# Changing an antibody against a Pseudomonas helicase

Target, a Pseudomonas helicase (possibly one domain of it): MAEGRARCRTALGARDGIAAKNLLGAILNEGGLAREAIGRIQVRDSFSLVELPEDGLERLLTKLKDTRVAGKQLKLRRYRED

Starting antibody Fv, numbered sequentially along each chain: VH: QVQLKESGPGLVAPSQSLSITCTVSGFSLTDDSVNWVRQPPGKGLEWLGMIYSRGTTRYNSALKSRLSISKDNSKSQVFLKMNSLHTDDTARYYCARSLYGAMDYWGQGTTLTVSS VL: DIQMTQSPASLSASVGETVTITCRASGNINNYLAWYQQKQGKSPQLLVYYAKYLADGVPSRFSGSGSGTQYSLKINSLQPEDFGSYYCQHFRYYPRTFGGGTKLEIK

This is the structural model for those sequences.
């Protein structure tokens, strides 16, 4: 992972119809990033994680606030670690 | 319009401290990161450090012991402080916004001369 | 720290020519690389980010390429406004580091 990335979380997972491809596509299209700016995507059953750049993250999350994936609100936010 | 403007003392004696202010407009310091870069006369660019939107800082390891970057979000100001100045610190100092790693907007720079 | 080796250090060329400037990184930087242009007496300006994407307003005669440790900036059909200095910079790791620069002068 490039230094200067943050892990972000959505409460949408595989049970909600999330796959790496549709999550990636939504972030790219709605966020206006280069593909290389998006890091690892991990889709779990009930939530997903994505690595996004710390530079401009607040602006990016604001752009995505109304974004939907699989018909549901993405609501992506910084992931809190234990 | 995104703009950044540096202001500093111009001339400083060796062993003293430098304080440069970067005043920004057209974006919020709560949204974006700001970097500091310097350029000695006739030479290349050297990254000094940065401050993220949430206030975390990163520094050039060679200069870390002498550098401090801070900001005041409400005044749209970023501050560079450097202690124990040497003549080798003579340079033009820039602040620049970064977006996703690249520095997309730069200030005009301010010249610091360190002379005894 | 990643060292960026930029070549050539200087280059003379005529309007209308095509030139290529290269950067080699001391370790894999995975396309986390930017190119900047600096005209004499002015601030740097972003040309290319993530090795290959042009910044807004940059003419299409500029192109970036490369991967891993080897990267290039190509300028097709040089114009009078293209003369100046060019710097690569990686952002894979901290500290961010610049190449030594390439001064492009009119022949």
């Amino acid at each position: 992972m490039a230094e200067g990335r943050a892990r972000c979380r959505t409460a949408l997972g595989a049970r909600d119809g999330i796959a790496a491809k549709n999550l990636l596509g939504a972030i790219l299209n709605e966020g206006g990033l280069a593909r290389e700016a998006i890091g690892r995507i991990q889709v779990r059953d009930s939530f997903s994680l994505v690595e996004l750049p710390e530079d401009g993250l607040e602006r990016l999350l604001t752009k995505l606030k109304d974004t939907r994936v699989a018909g549901k609100q993405l609501k992506l936010r910084r992931y809190r670690e234990d | 319009q995104v703009q950044l403007k540096e202001s500093g003392p111009g001339l400083v004696a060796p062993s003293q401290s430098l304080s440069i202010t970067c005043t920004v407009s057209g974006f919020s310091l709560t949204d974006d990161s700001v970097n500091w870069v310097r350029q000695p006369p006739g030479k290349g660019l050297e990254w000094l450090g940065m401050i993220y939107s949430r206030g975390t800082t990163r520094y050039n390891s060679a200069l870390k012991s002498r550098l401090s970057i801070s900001k005041d979000n409400s005044k749209s100001q970023v501050f560079l402080k450097m202690n124990s100045l040497h003549t080798d610190d003579t340079a033009r100092y820039y602040c620049a916004r970064s977006l996703y790693g690249a520095m997309d907007y730069w200030g005009q720079g301010t010249t610091l001369t360190v002379s005894s | 720290d990643i060292q960026m080796t930029q070549s050539p250090a200087s280059l003379s060329a005529s309007v209308g020519e095509t030139v290529t400037i290269t950067c080699r990184a001391s370790g894999n930087i995975n396309n986390y690389l930017a190119w900047y242009q600096q005209k004499q007496g002015k601030s740097p300006q972003l040309l290319v980010y993530y090795a290959k994407y042009l910044a807004d307003g940059v003419p299409s005669r500029f192109s970036g390429s490369g991967s891993g440790t080897q990267y290039s900036l190509k300028i097709n059909s040089l114009q009078p406004e293209d003369f100046g200095s060019y710097y690569c910079q990686h952002f894979r790791y901290y500290p961010r580091t610049f190449g030594g620069g390439t001064k492009l002068e009119i022949k």

All structures and binding effects here are computed, so treat them as plausible guesses rather than measurements.

## 1. What does heavy-chain S53I do?

Predicted affinity is far lower than for the starting design, which remains the incumbent. This CDR-H2 serine only grazes target E58. Isoleucine may be too bulky, but the mutant has no reliable modelled pose to confirm that.

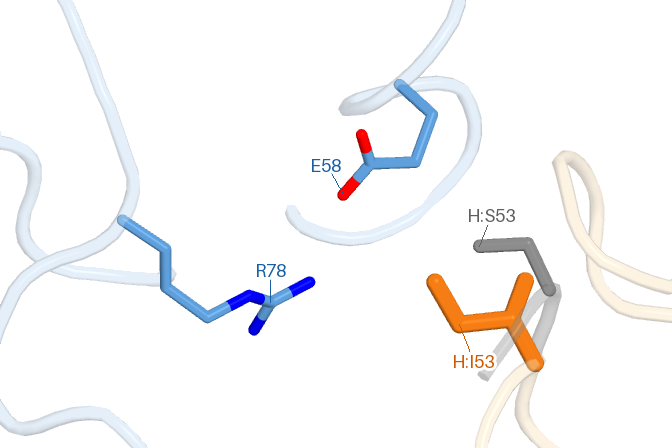
Heavy-chain S53I beside target E58 and R78, with the old side chain gray, the new one orange and the target blue. In every panel, a dashed line is a polar contact in that particular model; the text counts only contacts that most of the models share.

## 2. How does heavy-chain D32A + Y52W + L99G fare?

It scores far below the incumbent. Originally, D32 in CDR-H1 forms a salt bridge with target R59, Y52 in CDR-H2 rests against target E54, and L99 in CDR-H3 skims the surface. The mutant cannot be placed confidently, and no single change can be blamed.

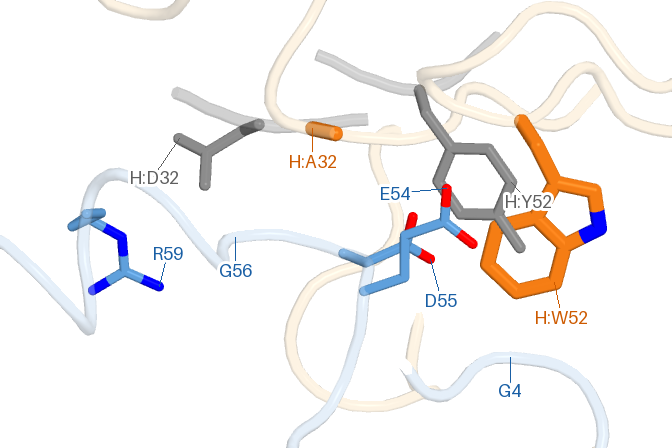
Heavy-chain Y52W + D32A near target E54, D55 and R59.

## 3. What about light-chain Y32H + Y94F?

The pair is predicted to be beneficial and becomes the incumbent. In CDR-L1, histidine trades tyrosine's hydrogen bonds with target R5 and the E36 backbone for one with target E3. In CDR-L3, F94 still lies against E3 but loses a backbone hydrogen bond. Target E36 shifts from light-chain K52 and Y53 to N31. These mixed exchanges do not clearly explain the gain.

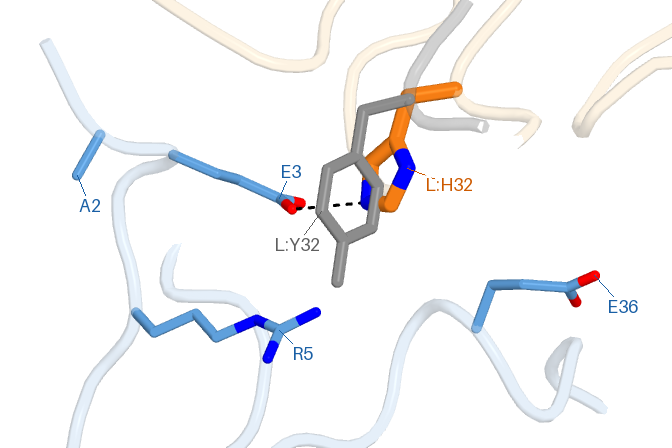
Light-chain Y32H among target A2, E3, R5 and E36.

## 4. What follows from heavy-chain S98Q + Y100R + light-chain F91Y?

This mutant is predicted to be strongly deleterious. In CDR-H3, Q98 keeps the hydrogen bond to target D55. However, Y100 covered target L33, P53, D55 and G56 and bonded to D55 through its backbone, whereas arginine retains only L33. Light-chain position 91 loses a faint contact with target E3. Losing the ring at 100 is a plausible cause, though not isolated.

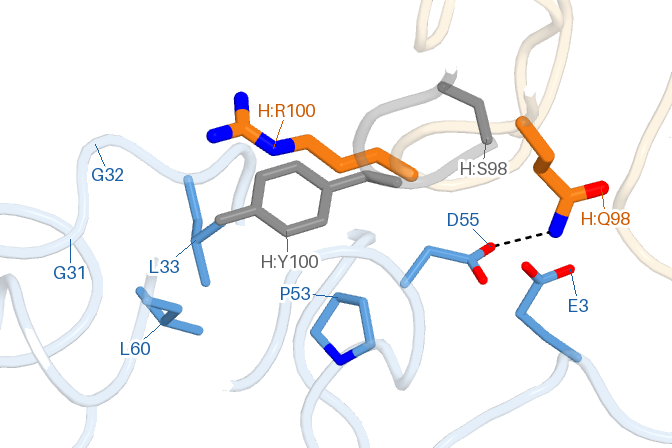
Heavy-chain Y100R + S98Q near target L33, P53 and D55.

## 5. How does heavy-chain D31W + light-chain F94M compare?

It is predicted to be neutral, so the incumbent stays. Tryptophan turns a marginal CDR-H1 contact into packing against target E58, R59 and T62, while methionine exchanges packing on target E3 for a backbone bond with target M1. A broader contact surface need not score higher.

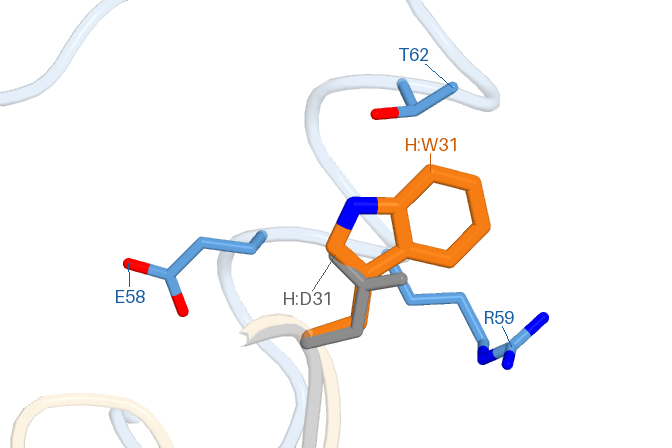
Heavy-chain D31W beside target E58, R59 and T62.

## 6. What happens with heavy-chain Y52M + light-chain P95D?

Predicted affinity is lower. Tyrosine spans target E54 and D55, but methionine reaches only E54. In CDR-L3, aspartate loses proline's glancing contact with target M1. Either change could be responsible.

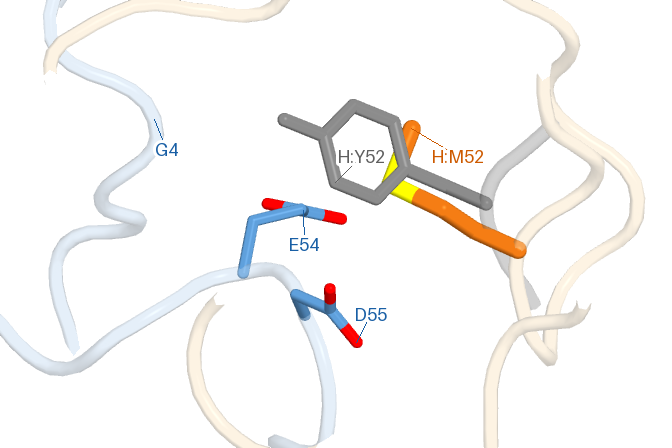
Heavy-chain Y52M near target G4, E54 and D55.

## 7. What does light-chain P95T do alone?

It is inferior to the incumbent by the score. Only a slight touch on target M1 disappears, which explains little. Proline restricts backbone motion and may hold CDR-L3 in shape, an idea that also fits the mutant containing P95D.

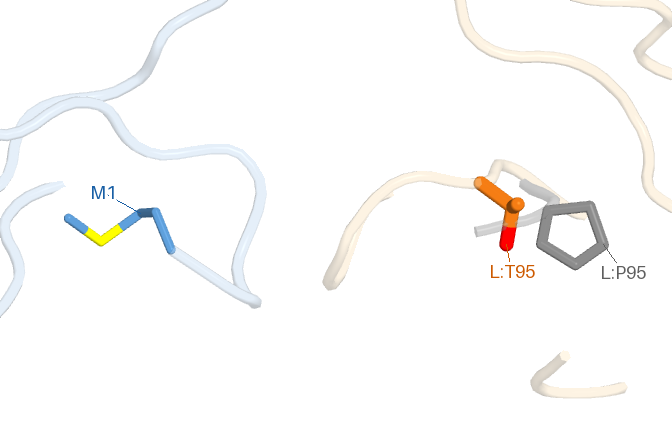
Light-chain P95T near target M1.

## 8. How does heavy-chain D31S + light-chain N31S + R92F fare?

Predicted affinity is higher, and all three changes carry forward. In CDR-L3, F92 keeps the backbone bond to target E3 and adds packing against the nonpolar target M1 and A2. Light-chain S31 gives up a hydrogen bond to target E36 as light-chain Y53 regains one, and heavy-chain position 31 stays peripheral. The new packing may help, but its share is unknown.

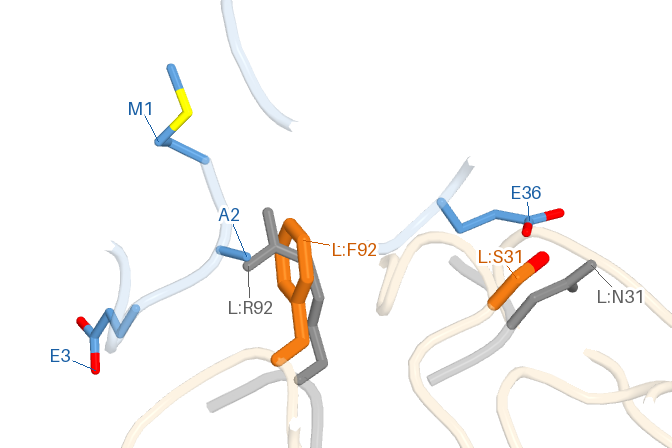
Light-chain R92F + N31S with target M1, A2, E3 and E36.

## 9. What is the effect of heavy-chain R54D?

The change is predicted to be severely damaging. This CDR-H2 arginine lies against target R78 despite their shared positive charge. Aspartate loses that contact and sits near the negative target E54. Arginine's length and charge probably suit this otherwise acidic patch.

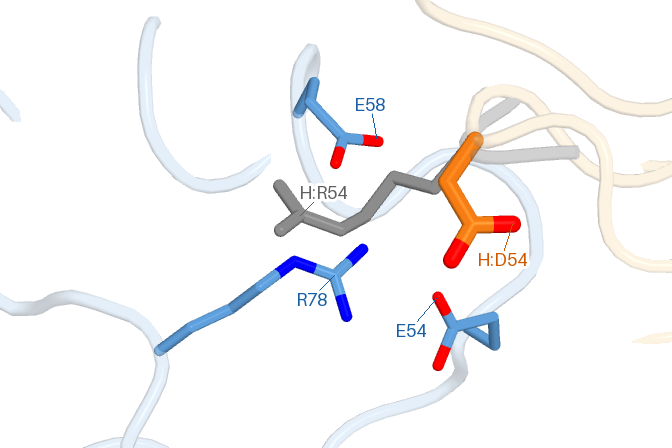
Heavy-chain R54D among target E54, E58 and R78.

## 10. What about heavy-chain S53F?

The mutant scores far below the incumbent, in which S53 hydrogen-bonds to target E58. Phenylalanine replaces that bond with packing on target E54 and E58, while heavy-chain Y100 and light-chain Y53 lose hydrogen bonds elsewhere. Together with S53I, this suggests that large nonpolar groups here disturb the fit.

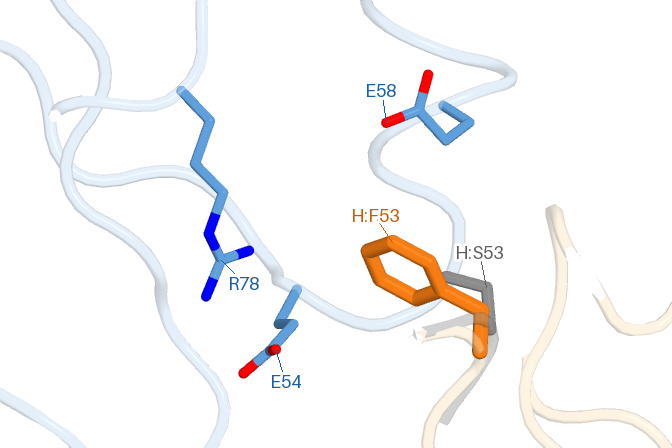
Heavy-chain S53F beside target E54, E58 and R78.

## 11. How does heavy-chain Y52G + light-chain F92M + Y93F compare?

By the score, it is inferior. Both light-chain replacements preserve their contacts at the target's N-terminus. Glycine, however, removes the packing on target E54 and D55, and nearby hydrogen bonds rearrange. That makes Y52G the likeliest culprit, though it is not tested alone.

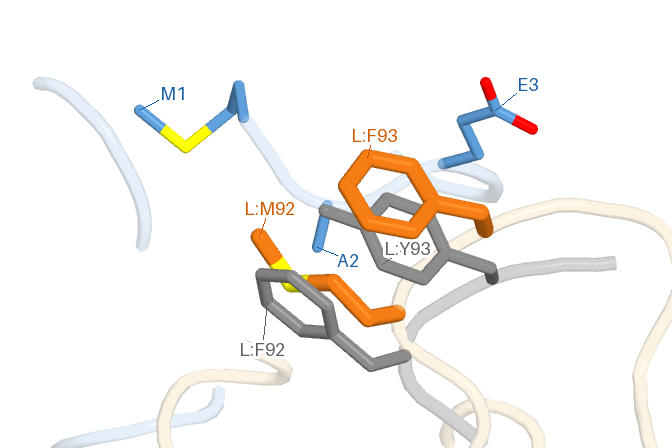
Light-chain F92M + Y93F beside target M1, A2 and E3.

## 12. What comes of heavy-chain Y100L + light-chain F92N?

The pair is predicted to be deleterious. Leucine still meets target L33 and P53 but loses G56, L60 and the backbone bond to D55. Asparagine loses target M1. As with Y100R, the substitute seems unable to cover the largely nonpolar patch under tyrosine's ring.

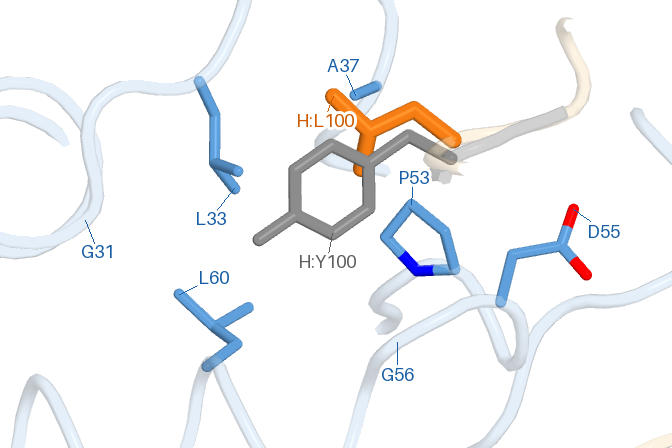
Heavy-chain Y100L among target L33, P53, D55, G56 and L60.

## 13. What does light-chain Y53K do?

It lowers predicted affinity. Lysine in CDR-L2 still touches target A34, but loses tyrosine's hydrogen bond to target E36 and forms no salt bridge in return. Heavy-chain Y100 also loses contacts. Placement apparently matters more here than opposite charge.

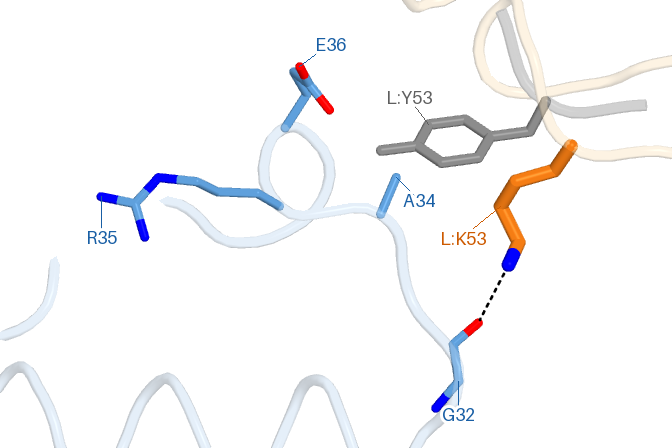
Light-chain Y53K near target A34, R35 and E36.

## 14. How does light-chain F92T fare?

It is predicted to be tolerated, scoring about level with the incumbent, which stays. Threonine loses target M1 but keeps the packing on A2 and the backbone bond to E3. The ring therefore seems dispensable, which points toward Y100L as the problem in mutant 12.

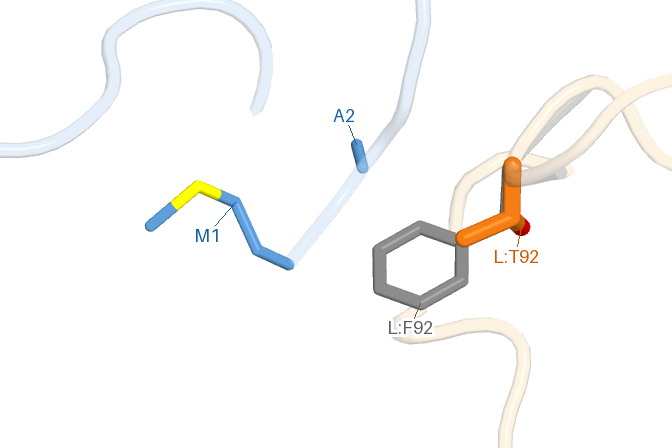
Light-chain F92T beside target M1 and A2.

## 15. What is the effect of heavy-chain S33A?

This mutant scores above the incumbent and replaces it. In CDR-H1, serine's hydrogen bond to target D55 gives way to alanine packing. Heavy-chain Y100 gains a backbone bond to D55, heavy-chain D32 settles against target R59, and light-chain F94 reaches target G4. With CDR-H3 already bonding to D55, dropping the hydroxyl may allow a closer fit at little cost.

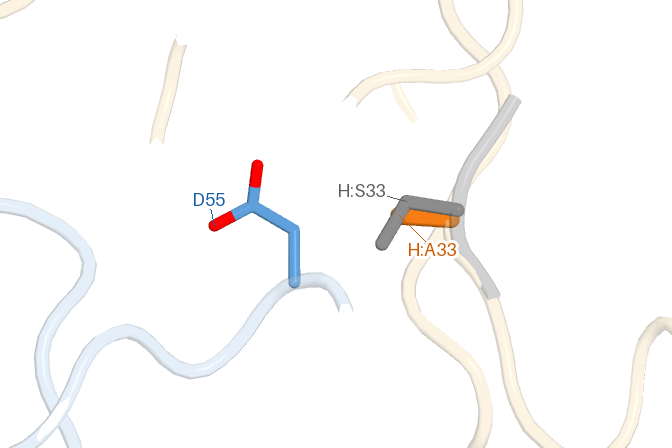
Heavy-chain S33A beside target D55.

## 16. What happens with heavy-chain D32N + G101R + light-chain F92P?

Predicted affinity is much lower. N32 loses the salt bridge to target R59. In CDR-H3, R101 adds contacts but brings positive charge near target R5. Proline, lacking a backbone NH, loses the bond to target E3 along with the neighbouring packing. Any of these could contribute.

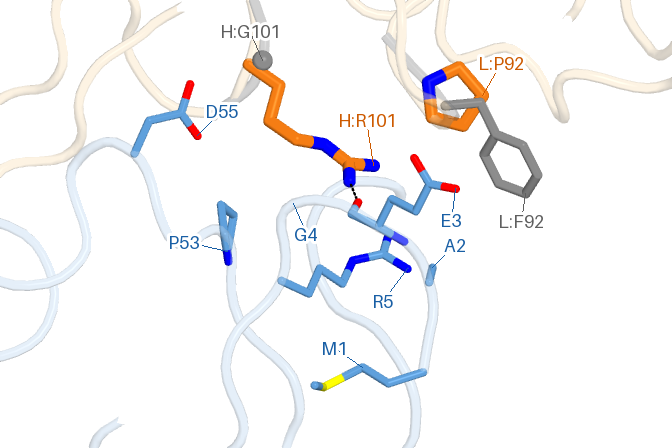
Heavy-chain G101R + light-chain F92P near target A2, E3, R5 and D55.

## Which design comes out on top?

Mutant 15 does, with a confidently modelled interface and far higher predicted affinity than the start. It carries heavy-chain D31S + S33A and light-chain N31S + Y32H + R92F + Y94F.

Final sequence: VH: QVQLKESGPGLVAPSQSLSITCTVSGFSLTSDAVNWVRQPPGKGLEWLGMIYSRGTTRYNSALKSRLSISKDNSKSQVFLKMNSLHTDDTARYYCARSLYGAMDYWGQGTTLTVSS VL: DIQMTQSPASLSASVGETVTITCRASGNINSHLAWYQQKQGKSPQLLVYYAKYLADGVPSRFSGSGSGTQYSLKINSLQPEDFGSYYCQHFFYFPRTFGGGTKLEIK

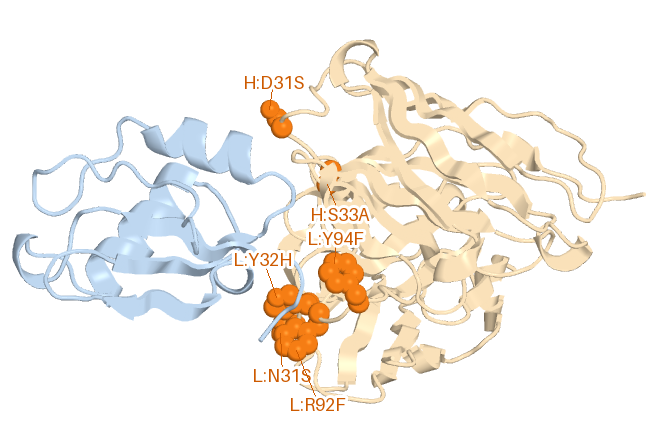
The final complex, with the target pale blue, the antibody pale orange and the changed side chains as orange spheres.

## What does this target want from a binder?

The predictions favor a heavy chain that surrounds target D55 with small residues: alanine at 33 for packing, and S98 and the G101 backbone for hydrogen bonds. Around them, they favor a small polar side chain at 53 facing target E58, and arginine at 54. Tyrosines at 52 and 100 and an acid at 32 facing target R59 also look valuable, though that evidence comes from combined changes.

On the light chain, the predictions favor tyrosine at 53 for target E36, the H32 and F94 pairing near the target's N-terminus, and proline at 95. Position 92 accepts phenylalanine or threonine, both of which keep the backbone bond to target E3.

They argue against bulky nonpolar groups at heavy-chain 53, an acid at heavy-chain 54 and lysine at light-chain 53. Less certainly, they also disfavor replacing heavy-chain Y52 or Y100, or placing arginine at heavy-chain 101 or proline at light-chain 92.